Mutations in a minibinder designed against a Bacteroidota general stress protein

The target was a general stress protein from Bacteroidota, or possibly one domain of it.

Target sequence: MNWKSLDNSNILEEVSNLSFEHPVVIFKHSTRCPISHMALSWFERSWSQEEMGVVEPYYLDLIQYRPVSNRVAEVFGVHHESPQLLLIDKGECTYHSSHSNISYKELKKQLGME

Starting binder sequence: NEEEAIELLRKHFRKYYKKFARNEGLPEDEDEFEKRLKFVVKRAKLDGVEATDESFDEWLESFQ

Structure prediction before any mutation:
């Protein structure tokens, strides 16, 4: 899968604007957390570009870019968790999951893909 | 005993690995599990984590 990096606050405005054209996914990854590495690995292994099509996946290193991670929580009104998956649609977070509940299969259900 | 500590950590880490596999409905990959476990063991030693059920479980769930 082809991640885009969410490494500065200006990209959050771009993500919000882009989400009016198609859904955007943010994966907040903690490089120090073994569960986050596992969640990321399973999510990447499960990701199908054919299924997701135009859905844009963004990767956020929440350790290296803590201020950006804080802005995600502020802009979308979602309490910070680590790791955390957020689905952004029309400028709003319509779904999020954290820790061992992060699932590509569940994301597909939220997108109406089954 | 280091070997016993590694086996205890393996038990806790495998619990989460199985949950992810179940959540995705995908088969487990023992080679991937062992690769990830090596990283987890190294990190636990660097962080000075006590080899107890409680300490490993709390540490694996720690979030920042």

All structures and effects were computed, not measured, with each outcome drawn from a comparison of predicted interfaces.

Step 1 introduced K19E in binder helix 1, where the lysine hydrogen-bonded to target S100 and N101 and lay against S100. The variant was predicted to bind far worse than the starting design. It had no reliable docked position, so the contacts could not explain the loss.

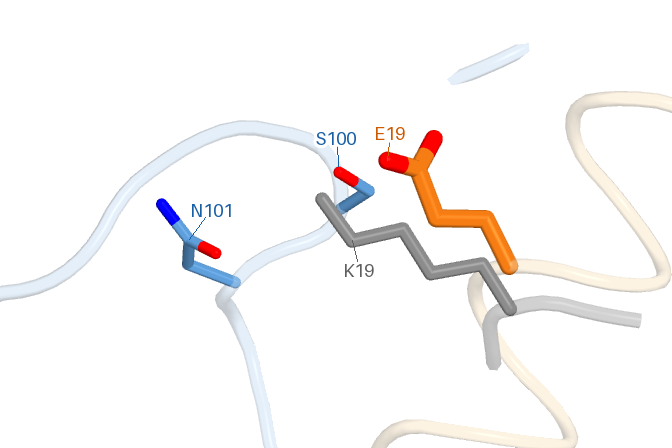
K19E near target S100 and N101, with the old side chain gray, the new one orange and target residues blue. These views use one predicted model apiece and draw its polar contacts as dashes; the description keeps to bonds found in a majority of the models.

Step 2 tested E24D in helix 1. The glutamate rested on target S103 and Y104, hydrogen-bonding to S103 and the backbone of Y104 and K105. Predicted binding was worse. Aspartate kept these bonds and added one to target S46, but no longer packed against Y104, perhaps because it is shorter.

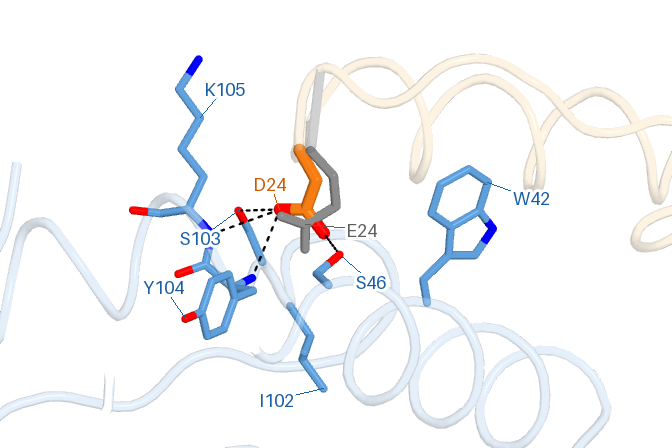
E24D with target S46, S103, Y104 and K105.

In step 3, Y17E replaced a helix 1 tyrosine lying against target M38 and W42. This design was predicted to bind far worse. It could not be placed with confidence, and a carboxylate is probably a poor partner for these nonpolar side chains.

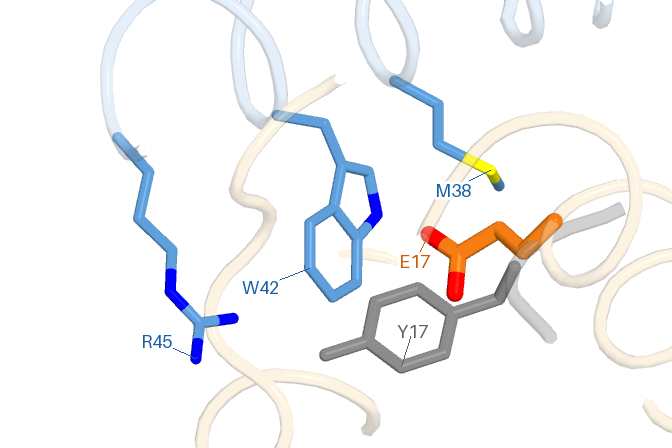
Y17E overlaid on the starting pose, with target M38, W42 and R45.

Step 4 changed the same tyrosine with Y17R. Binding was again predicted to be far worse, and the pose was uncertain. Since both charges fared badly, the aromatic ring's cover of target M38 and W42 was likely what mattered.

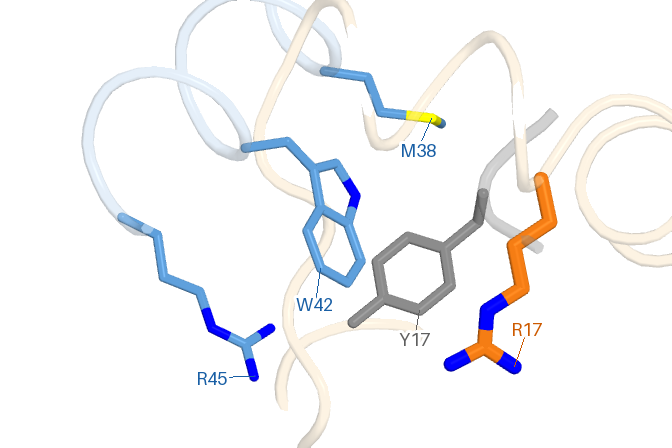
Y17R overlaid on the starting pose, with target M38, W42 and R45.

Step 5 combined E28D/R36Y/F63I. Binder E28, in a loop, grazed target W42; R36, in helix 2, hydrogen-bonded to target S41; and F63, in the C-terminal tail, touched target C33. The combination was predicted to bind far worse. No dependable complex emerged, and no single mutation could be blamed.

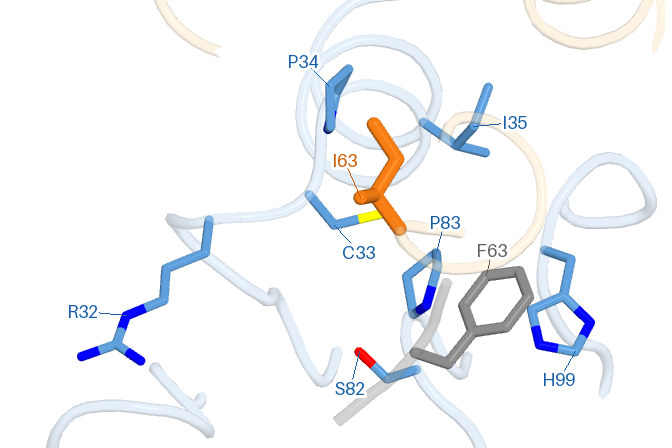
F63I overlaid on the starting pose, with target R32, C33, P34 and I35.

Step 6, E24Q, returned to the glutamate that engaged target S103, Y104 and K105. The prediction was for worse binding. Glutamine instead contacted target W42 and bonded to the I102 backbone. Binder E32 gained contact with W42, while binder A21 lost it and K19 lost its hydrogen bonds. The new contacts apparently did not repay those given up.

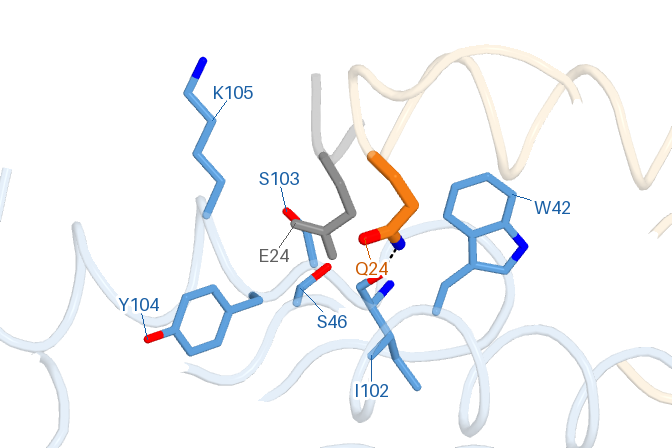
E24Q with target W42, I102, S103, Y104 and K105.

Step 7 made Y16F/F20L/D29Q. In helix 1, Y16 lay against target I35 and S100, and F20 against target I35, M38, A39, W42 and S100; loop residue D29 only brushed target R45. The variant was predicted to bind far worse and had no trustworthy pose. Shrinking the widely engaged F20 was a plausible cause, though it was not isolated.

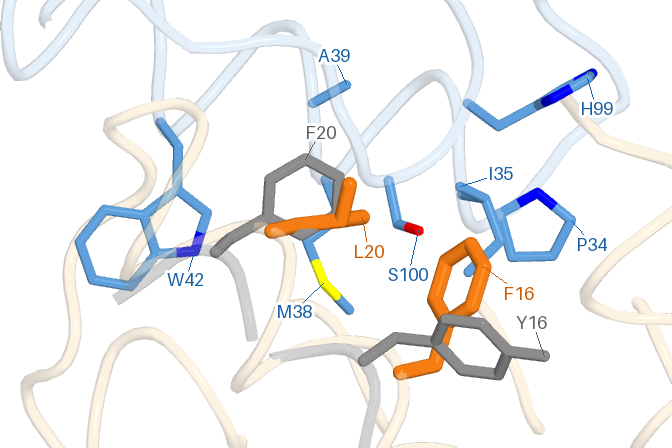
F20L and Y16F overlaid on the starting pose, with target I35, M38, A39, W42 and S100.

Step 8 made K19E/E24N/R36Q, altering the binder's links to target S100 and N101, S103 through K105, and S41, respectively. This design was predicted to bind far better and became the running best. E19 packed against and hydrogen-bonded to target S100, N24 rested on target S103 and bonded to the Y104 backbone, and Q36 kept the S41 bond while adding contact with target M38. Binder P27 lost a backbone bond to target R45, and binder L60 left target I35. The contacts did not readily explain the gain, and no one mutation could be credited. Given step 1, the effect of K19E evidently depended on the accompanying changes.

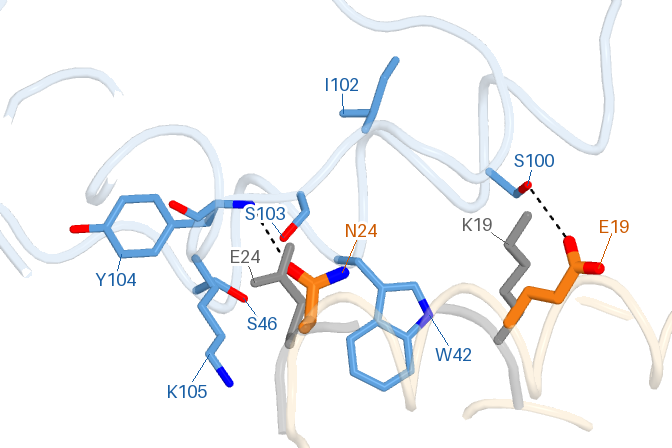
E24N and K19E with target S100, S103 and Y104.

In step 9, N24Q lengthened the amide that met target S103 and the Y104 backbone. The variant was predicted to bind worse than the running best. Glutamine still touched S103 but, as in step 6, reached target W42 and the I102 backbone. The extra methylene probably carried the amide out of register with Y104.

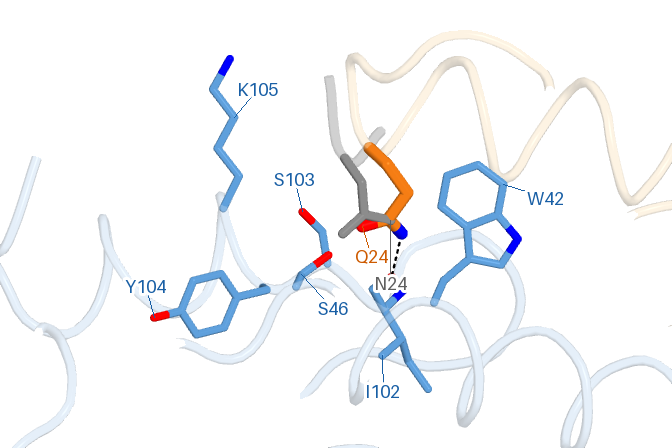
N24Q with target W42, I102, S103 and Y104.

Step 10 applied E19K/E32Q/F63L. Binder E19 bonded to target S100, E32 in helix 2 formed a salt bridge with target R45, and F63 now covered target R32, C33 and P34. Far worse binding was predicted. With the docking uncertain, the reversion, the neutralized charge and the missing ring could not be weighed separately.

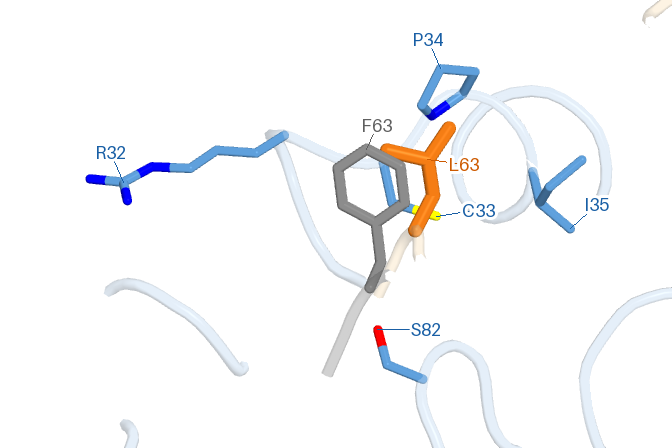
F63L overlaid on the pose of the running best, with target R32, C33 and P34.

Step 11 comprised F20Y/Q36L/F63L. Binder F20 sat among target I35, M38, A39, W42, H99 and S100, Q36 met target M38 and S41, and F63 lay on target R32 through P34. This set was predicted to bind far worse and gave no convincing pose. Leucine cannot make Q36's side-chain hydrogen bond, but any of the mutations might have contributed.

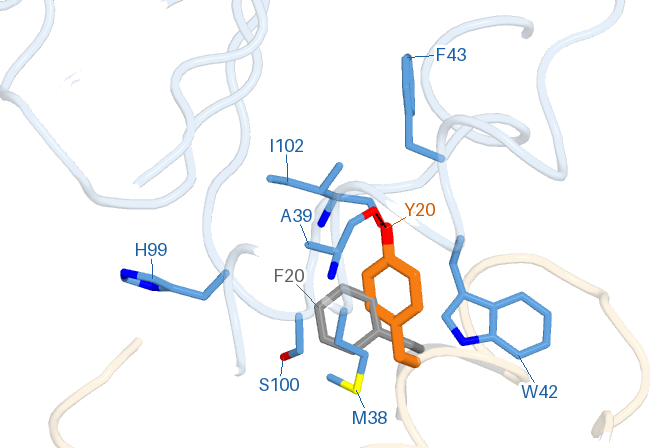
F20Y with target M38, A39, W42, H99 and S100.

Step 12, E32M, replaced the glutamate paired with target R45. Predicted binding was about the same, and the mutation was not kept. Methionine lay against target W42 and R45, and binder L60 regained target I35. Either the salt bridge contributed little or nonpolar contact made up for it.

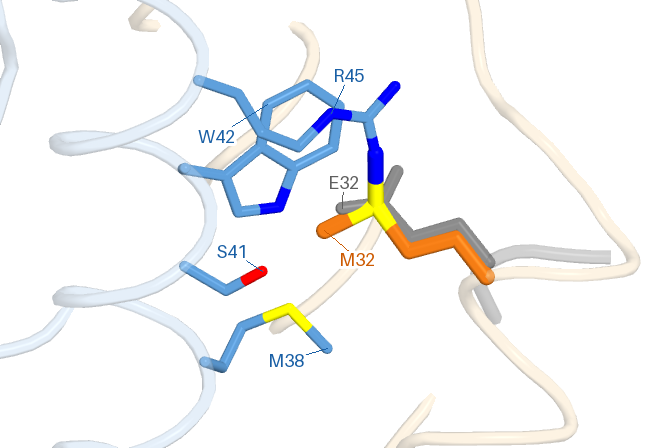
E32M with target W42 and R45.

Step 13 tested F20Y alone, on the ring nestled between the target's I35 to W42 helix face and its H99 and S100 loop. The design was predicted to bind far worse. Tyrosine hydrogen-bonded to the backbone of H99 and S100 but lost W42. Binder D29 gained a salt bridge to target R45, F63 traded target R32 for I35, and Q64 lost its backbone bonds to target R66 and H80. Accommodating the hydroxyl may have shifted the binder at a cost that exceeded the new bonds.

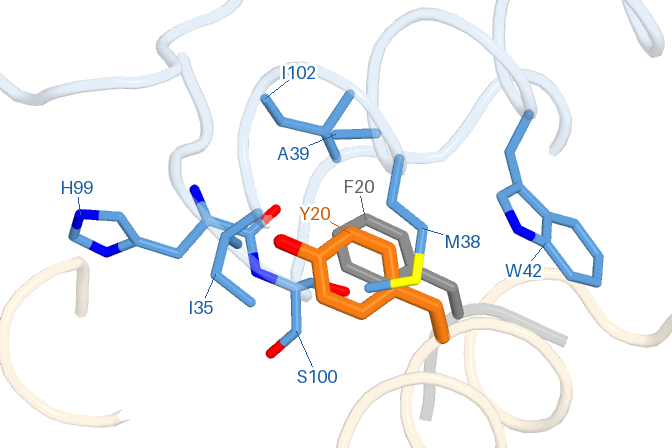
F20Y with target I35, M38, A39, W42, H99 and S100.

Step 14 introduced N24D/P27A/L60Y. Binder N24 met target S103 and Y104, loop residue P27 skimmed target W42, and L60 in helix 3 touched target P34. The prediction was for far worse binding. Yet D24 added bonds to target S103 and the K105 backbone, A27 remained peripheral, and Y60 covered target P34 and I35. These contacts offered no explanation for the loss.

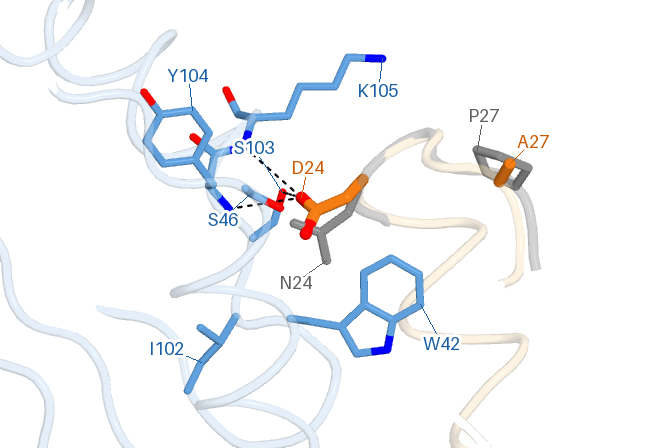
N24D and P27A with target W42, S103, Y104 and K105.

Step 15 made P27S/F39Y/R43Q. Binder P27 was marginal to target W42, while in helix 2 F39 lay on target P34 and H37, and R43 rested against target R32 despite their like charges. The variant was predicted to bind far worse. S27 stayed marginal, Y39 bonded to the target T31 backbone but left P34, and Q43 made no lasting contact. Binder F63 moved from target R32, C33 and P34 to S82 and H99. Looser packing around P34 probably outweighed any relief of repulsion.

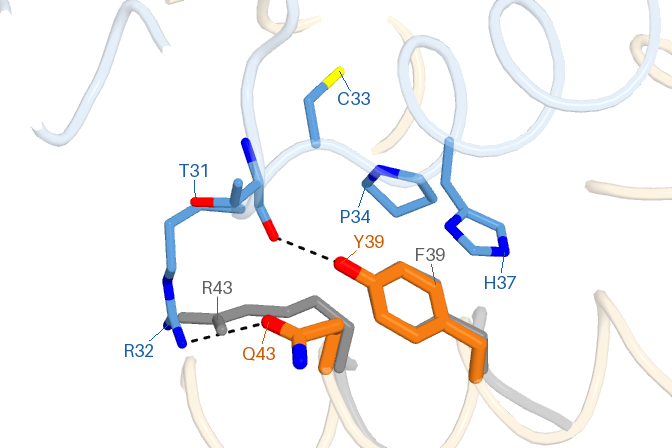
F39Y and R43Q with target T31, R32, P34 and H37.

In step 16, V40A trimmed a helix 2 valine that touched target P34. This design was predicted to bind better and became the running best. Alanine still met P34, binder Y16 gained target M38, and binder R43 bonded to the target R32 backbone. Binder Q36 exchanged its M38 packing and S41 bond for contact with target H37 and a bond to the M38 backbone. The smaller side chain may have let helix 2 settle closer.

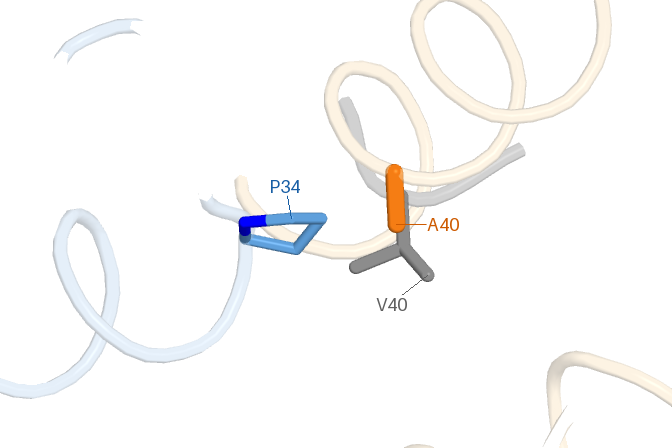
V40A with target P34.

The best design overall carried K19E/E24N/R36Q/V40A. It was predicted to bind far better than the starting design, with a confidently modelled interface.

Final binder sequence: NEEEAIELLRKHFRKYYKEFARNNGLPEDEDEFEKQLKFAVKRAKLDGVEATDESFDEWLESFQ

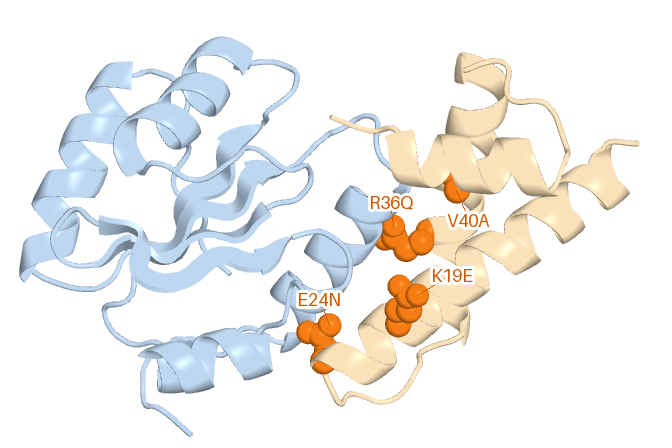
The final complex, with the target pale blue, the binder pale orange and side chains that differ from the start as orange spheres.

The predictions favored aromatic cover of the target's I35, M38, A39 and W42 face, supplied by binder F13, Y16, Y17 and F20. They disfavored either charge at binder position 17 and an added hydroxyl at 20. Around target P34, they favored a small residue at binder position 40, surrounded by F39, W59, L60 and F63, although replacements of F39, L60 and F63 were tested only in combinations and W59 was never varied.

At the polar edges, the predictions favored binder E19, N24 and Q36 as a set, facing target S100, S103 and Y104, and H37 and M38, respectively. E19 on its own and glutamine at 24 were disfavored, while the salt bridge from binder position 32 to target R45 appeared replaceable. Extra hydrogen bonds were a poor guide to predicted binding, particularly when they came at the expense of existing packing.